A binder for this site on an archaeal BlaI/MecI/CopY family transcriptional regulator had to cover a chemically mixed surface, where valines and a tryptophan lay among arginines and a lysine. Burying nonpolar side chains is generally favorable, but taking water away from nearby charges carries a cost. All structures here were computed, and the binding outcomes were judged from those modelled interfaces, not measured.

Target sequence: MDYRRLEGDEAVDHILQVLREAGRPLTTKEVQEETEKRRVQCPDSTVVFLNRLRRKGVIEGERSRERRGWVWWVQP

Starting sequence of the 91-residue minibinder: SNKNITAEGLAKVAKKVLKDRGLSQKAVDAGAKAVIREYAKYLGQDDKFLVALRKELVKALPKVDASMKDPKAAGVVATEIVEEINYYMEN

The two are predicted to dock like this:
Amino acid sequence: MDYRRLEGDEAVDHILQVLREAGRPLTTKEVQEETEKRRVQCPDSTVVFLNRLRRKGVIEGERSRERRGWVWWVQP
Amino acid sequence: SNKNITAEGLAKVAKKVLKDRGLSQKAVDAGAKAVIREYAKYLGQDDKFLVALRKELVKALPKVDASMKDPKAAGVVATEIVEEINYYMEN
């Protein structure tokens, strides 16, 4: 399935909207699932893009042994 | 932070994920090989390395482990390996 690949500010806005709407930390898989529901794709692989945003301070993320992977969220 | 990052150290991270998930020894070896090859190819380009590594794992794991024939299963494992490598590289 060829979903439209988001770029630049649109990709960032998509992630912020997904995380804000969730109201809770999401795993990489959950973020990918929400992205697929919208029939779009993140730049790069979703996990790599999320780590880039975390390194820039745009979103928060941390490793969770309970969730077996990273969880991502935005500051309220 | 981990200042002595080597291809072998990263391969060990991948092997641990694959072993903990109960994948075959062929899959464990294939994962380690993919890490070493892609890290060397994209040295100094961590994001490109990780993107390439995930793609290679999704392609390679189904060839060596029947549990990975489902593309969604291979994608989940490949993502976990990338996540653990990211963590290792930062800590």
């Amino acid at each position: 399935m060829d979903y439209r690949r988001l770029e630049g500010d649109e990709a960032v806005d998509h992630i912020l909207q997904v995380l804000r709407e969730a109201g809770r930390p999401l795993t990489t898989k959950e973020v990918q699932e929400e992205t697929e529901k919208r029939r779009v794709q993140c730049p790069d692989s979703t996990v790599v893009f999320l780590n880039r945003l975390r390194r820039k301070g745009v979103i928060e993320g941390e490793r969770s042994r309970e969730r077996r992977g990273w969880v991502w969220w935005v500051q309220p | 932070s981990n200042k002595n990052i080597t291809a072998e150290g990263l391969a060990k991270v991948a092997k641990k994920v694959l072993k903990d998930r109960g994948l075959s020894q062929k899959a464990v070896d294939a994962g380690a090989k993919a890490v070493i090859r892609e890290y060397a190819k994209y040295l100094g380009q961590d994001d490109k390395f990780l993107v390439a590594l995930r793609k290679e794992l999704v392609k390679a794991l189904p060839k060596v482990d029947a549990s990975m024939k489902d593309p969604k299963a291979a994608g989940v494992v490949a993502t976990e390996i990338v996540e653990e490598i990211n963590y290792y590289m930062e800590n």

Binder helix 4 supplied most of the starting interface, lying across target T28, V47 and W70, while helix 3 met the region around target V48. Each mutant was made from, and compared with, the best design so far. All substitutions were in the binder.

## Mutant 1: N86H/E90M

Variant N86H/E90M showed a large loss in predicted affinity. On helix 4, N86 had only grazed target N51, while E90 had formed a salt bridge with target R54. The mutant could not be placed reliably on the target. Losing the charge pair was a plausible cause, although neither substitution was tested alone.

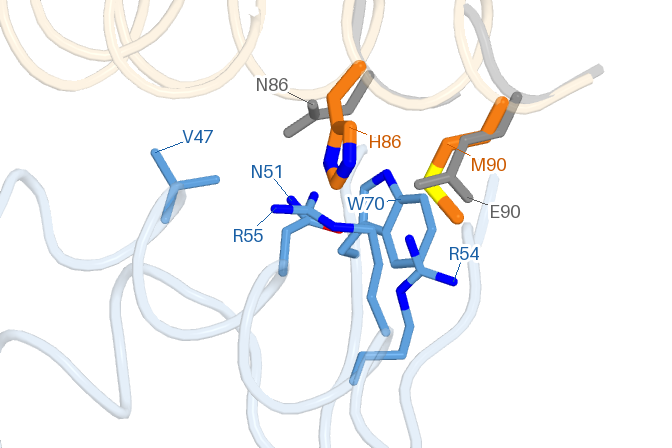
N86H/E90M is overlaid on the earlier pose near target N51, R54 and W70, with old side chains gray, new ones orange and target residues blue. Each close-up shows one of several predicted models, with close polar atoms joined by dashes; the text follows the consensus of the predictions, so the two can differ.

## Mutant 2: E80H

Introducing E80H greatly decreased the computed affinity. E80, on helix 4, had rested against target R68, and with histidine there no dependable complex emerged. A mostly neutral ring probably could not replace the attraction between a carboxylate and arginine.

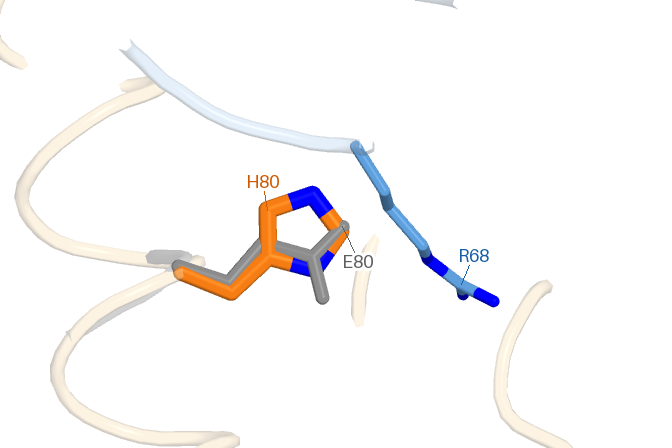
E80H is overlaid on the earlier pose beside target R68.

## Mutant 3: E83K/E84D

As a result of E83K/E84D, modelled affinity fell sharply. On helix 4, E83 had hydrogen-bonded to target T28 and the backbone of W70 while fitting against V47, G69 and W70. Binder E84 had paired with target R63. The new binding geometry was uncertain, and either reversing the first charge or shortening the reach of the second could have been responsible.

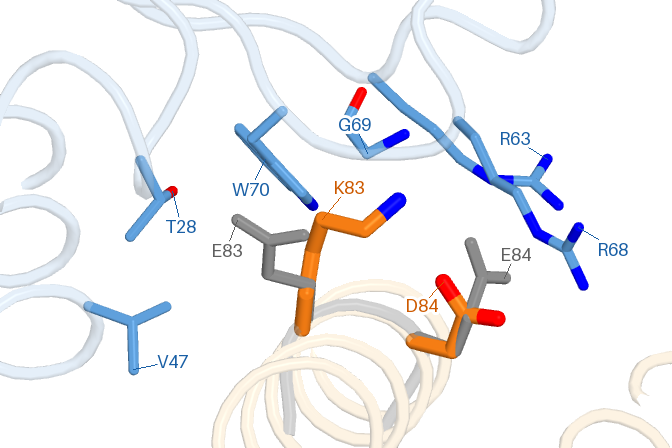
E83K/E84D is overlaid on the earlier pose among target T28, V47, R63 and W70.

## Mutant 4: E80D/E90Q

Predicted binding deteriorated severely after E80D/E90Q. Aspartate kept the charge that had faced target R68 but was one methylene shorter, and glutamine neutralized the partner of target R54. No reliable arrangement was found, and the two effects could not be separated.

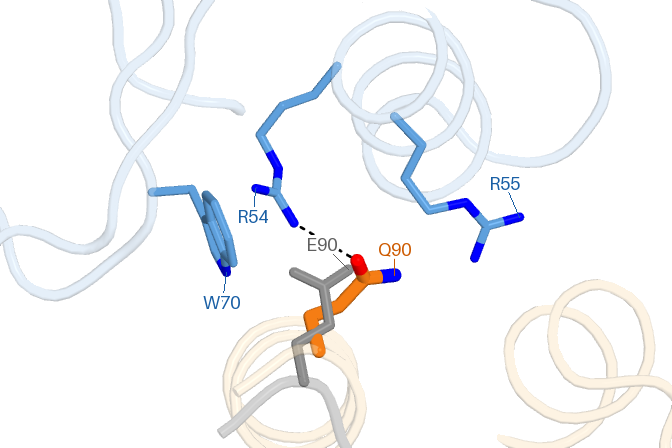
E90Q is shown with target R54, R55 and W70.

## Mutant 5: E80A/Y87F

The prediction for E80A/Y87F was a large loss in affinity. Alanine removed most of the side chain that had met target R68. Phenylalanine removed the hydroxyl from Y87, which had lain against target R63 and W70 from helix 4. New contacts could not be assigned, and although E80H had suggested that position 80 was sensitive, a cost from Y87F remained possible.

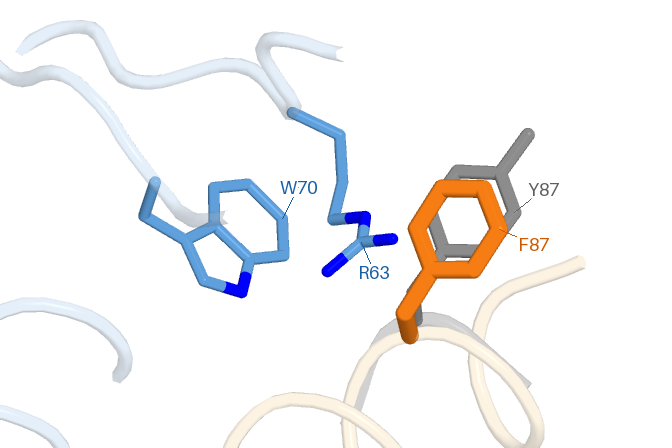
Y87F is shown with target R63 and W70.

## Mutant 6: E84Q

Placing E84Q in the binder strongly reduced its expected affinity. Glutamine is close to glutamate in size and can still form hydrogen bonds, but it lacks the charge needed for the salt bridge to target R63. That so small a change left the docking uncertain suggested that the charge itself mattered.

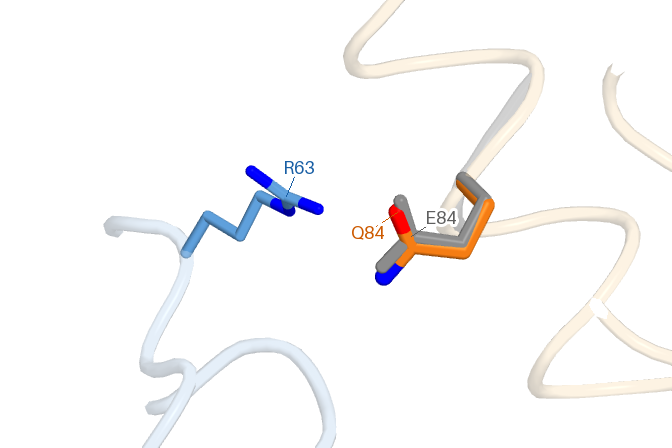
E84Q is overlaid on the earlier pose beside target R63.

## Mutant 7: Y87Q

With Y87Q, computed affinity dropped steeply, and the binder had no well-defined position. The tyrosine had offered a broad, flat face to target R63 and W70. Aromatic rings associate favorably with both arginine and tryptophan, and a flexible amide was probably a poor replacement.

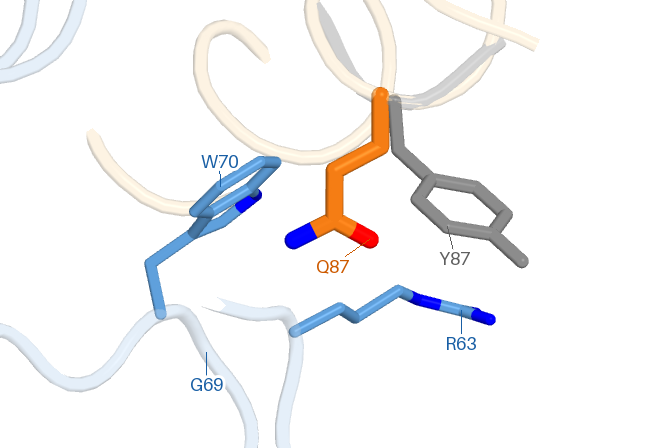
Y87Q is overlaid on the earlier pose near target R63, G69 and W70.

## Mutant 8: V51I/E80H

Modelled binding became much weaker after V51I/E80H. V51, on helix 3, had sat against target D44 and V48, and E80 against target R68, but the mutant's contacts were unresolved. Because E80H alone had caused a large loss, the result said little about the extra carbon of isoleucine.

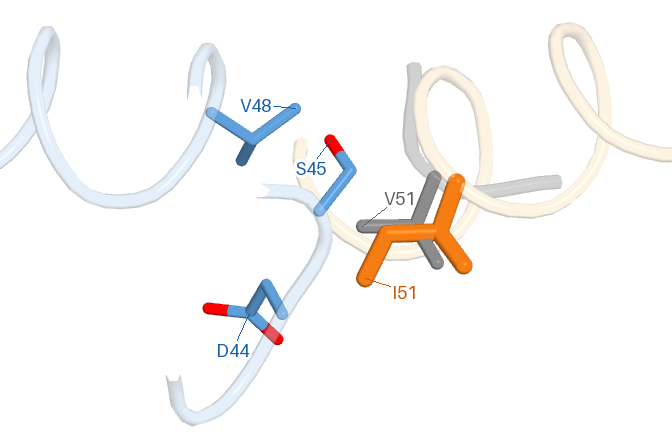
V51I is shown with target D44, S45 and V48.

## Mutant 9: R21I

Variant R21I suffered a large loss in predicted affinity. R21, on helix 1, had stood close to target R68, so removing its positive charge might have relieved repulsion. Instead, no trustworthy complex was obtained. The contacts did not explain this result.

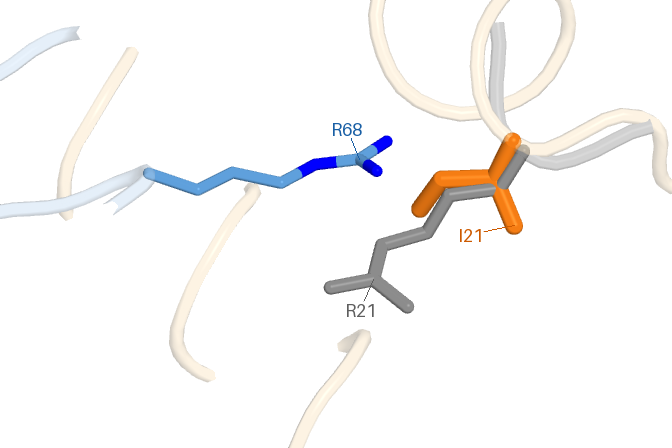
R21I is overlaid on the earlier pose beside target R68.

## Mutant 10: R21Q/E84Y

Introducing R21Q/E84Y greatly lowered the computed affinity and left the binding mode in doubt. The substitutions removed both the positive charge near target R68 and the acid paired with target R63. The latter echoed E84Q, but position 21 had also proved sensitive, so either could have contributed.

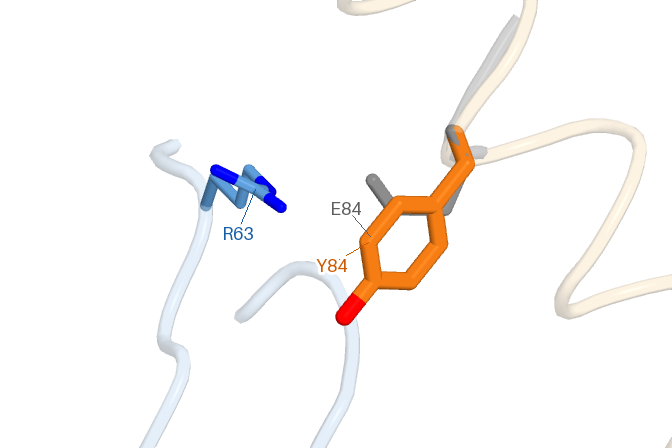
E84Y is overlaid on the earlier pose beside target R63.

## Mutant 11: E83D/N86M

As a result of E83D/N86M, expected affinity decreased sharply. Aspartate preserved the charge at position 83 but may have been too short to hydrogen-bond with target T28 and the W70 backbone. Methionine replaced an asparagine in marginal contact with target N51. Without a dependable structure or either single substitution, the argument from length remained tentative.

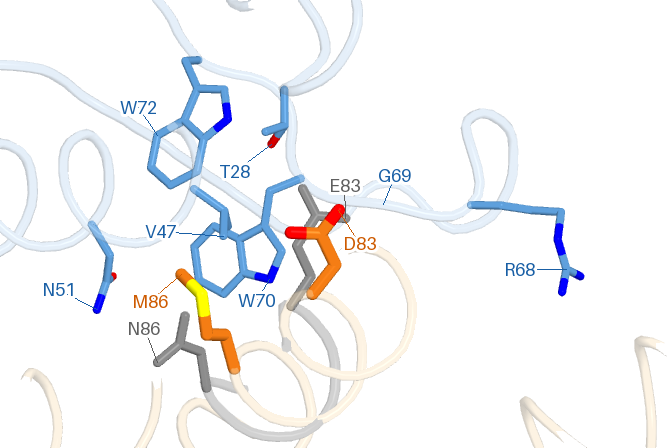
E83D/N86M is shown with target T28, V47, N51 and W70.

## Mutant 12: V76D

Predicted binding improved greatly after V76D. The valine, on helix 4, had made no persistent contact with the target, whereas aspartate lay against target K29 and formed a salt bridge with it. The gain probably came from extending charge complementarity along the helix without giving up an existing interaction. This mutant replaced the starting sequence as the best design so far.

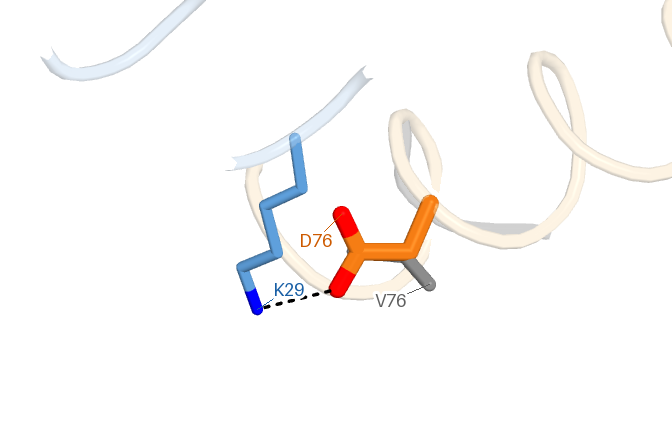
V76D is shown with target K29.

## Mutant 13: D20N/E83R

Variant D20N/E83R, built on V76D, showed a large loss in modelled affinity and no reliable placement. D20, on helix 1, had only brushed target R68, while E83 had been hydrogen-bonded to target T28 and W70. Arginine is bulkier, positive and unable to accept hydrogen bonds as a carboxylate does, making E83R the likelier, though unproven, cause.

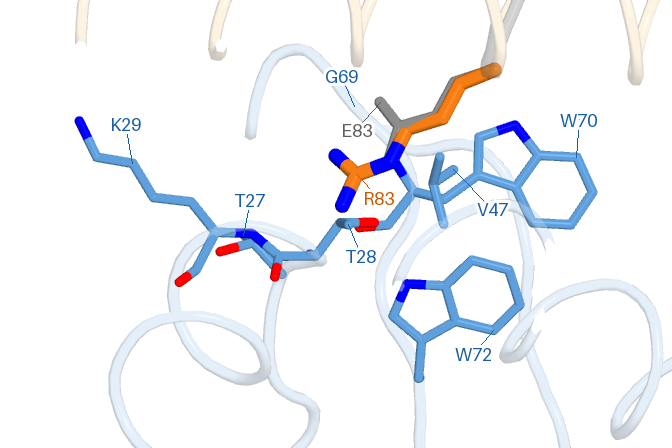
E83R is overlaid on the earlier pose among target T28, K29, V47 and W70.

## Mutant 14: E56A/N86I

Introducing E56A/N86I greatly increased the computed affinity. In the V76D design, N86 had rested against target N51, and isoleucine kept that contact while also reaching target W70. A branched hydrocarbon plausibly covered the tryptophan better than an amide could.

Position 56, on helix 3, had no lasting target contact before or after. Alanine favors helices and might have helped indirectly, so the gain could not be assigned to N86I alone. Both substitutions were carried forward with V76D.

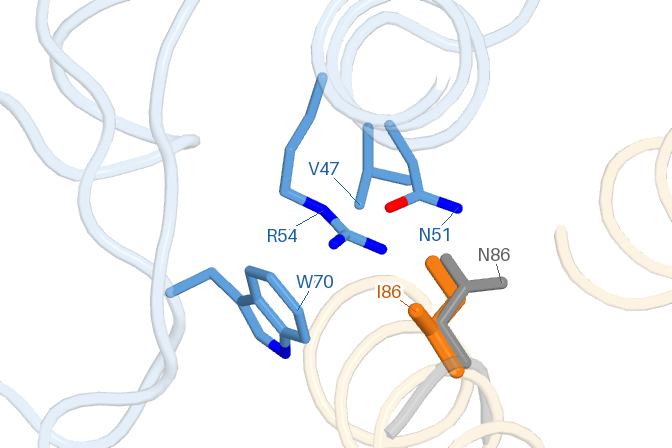
N86I is shown with target V47, N51, R54 and W70.

## Mutant 15: V51I/E83K

With V51I/E83K, predicted affinity fell far below that of the best design so far, and the interface could not be defined. Isoleucine enlarged the side chain that had met target D44 and V48, while lysine removed the carboxylate that had engaged target T28 and W70. Every mutant lacking E83 had fared badly, which pointed toward that position, although each carried a second substitution.

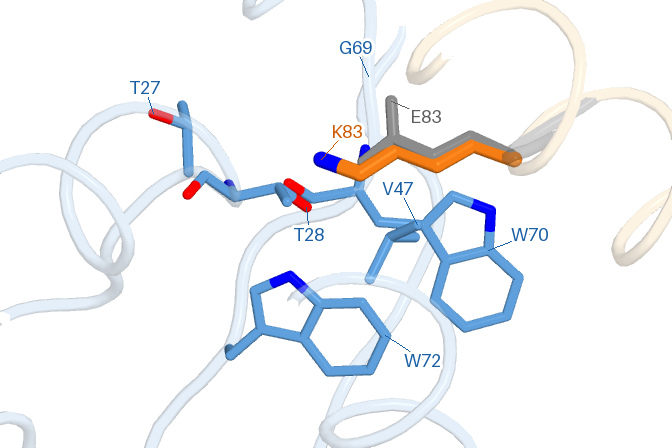
E83K is overlaid on the earlier pose among target T28, V47, G69 and W70.

## Mutant 16: L50F

Modelled binding remained comparable after L50F. On helix 3, leucine had scarcely reached target V48, and the larger phenylalanine made fuller contact with it. This added nonpolar contact brought no clear benefit, and the substitution was not kept.

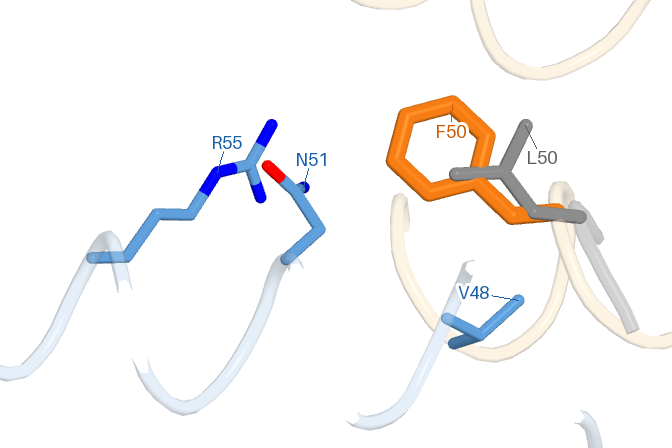
L50F is shown with target V48, N51 and R55.

## Mutant 17: I86Q/Y87F

Variant I86Q/Y87F showed a loss in expected affinity and was set aside. Q86 still met target N51 but no longer reached W70, whereas F87 preserved the ring contacts with target R63 and W70. A new hydrogen bond from binder E90 to target N51 did not make up the difference. The lost nonpolar contact at position 86 was the simplest explanation, though the missing tyrosine hydroxyl may also have mattered.

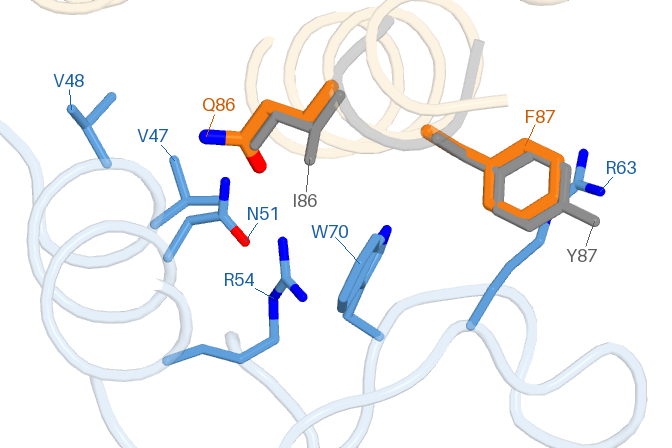
I86Q/Y87F is shown with target N51, R63 and W70.

## Mutant 18: V51F

Introducing V51F left the predicted affinity essentially unchanged. Phenylalanine met target D44 and V48, as valine had. Elsewhere, binder D46 gained a salt bridge with target R55, and binder R21 was no longer close to target R68. However, binder D47 and D76 lost their close packing with target V48 and K29, respectively. These shifts may have offset one another, and valine was retained.

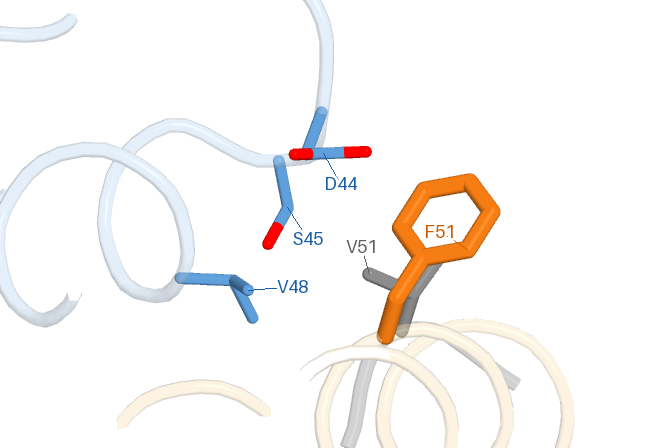
V51F is shown with target D44, S45 and V48.

## What the predictions favored

The best design overall was mutant 14, which carried E56A/V76D/N86I and was predicted to bind far better than the start, with a confidently modelled interface.

Final sequence: SNKNITAEGLAKVAKKVLKDRGLSQKAVDAGAKAVIREYAKYLGQDDKFLVALRKALVKALPKVDASMKDPKAAGDVATEIVEEIIYYMEN

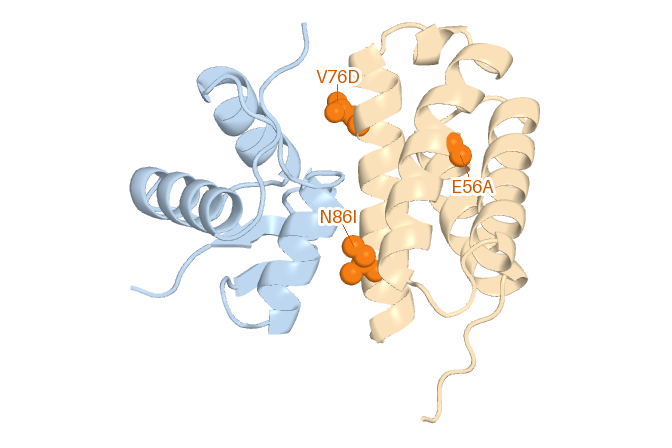
The final complex is shown with the target pale blue, the binder pale orange and the side chains of E56A/V76D/N86I as orange spheres.

The predictions favored an acidic helix 4 matched to the target's positive charges. In the final model, binder D76, E80, E84 and E90 formed salt bridges with target K29, R68, R63 and R54, respectively, and binder E83 hydrogen-bonded to target T28 and W70.

Between these acids, the models favored close packing by uncharged side chains. Binder T79 and V82 covered target V47, a branched nonpolar residue at 86 reached target W70, and an aromatic ring at 87 met target R63 and W70. On helix 3, D47 paired with target R52 and R55, while positions 50 and 51 accepted phenylalanine without benefit.

The predictions argued against neutralizing E84, placing histidine at 80, exchanging the ring at 87 for an amide, or replacing R21 merely because it lay near a like charge. On the less direct evidence of paired substitutions, they also disfavored shortening the interface glutamates, neutralizing E90 or reversing the charge of E83.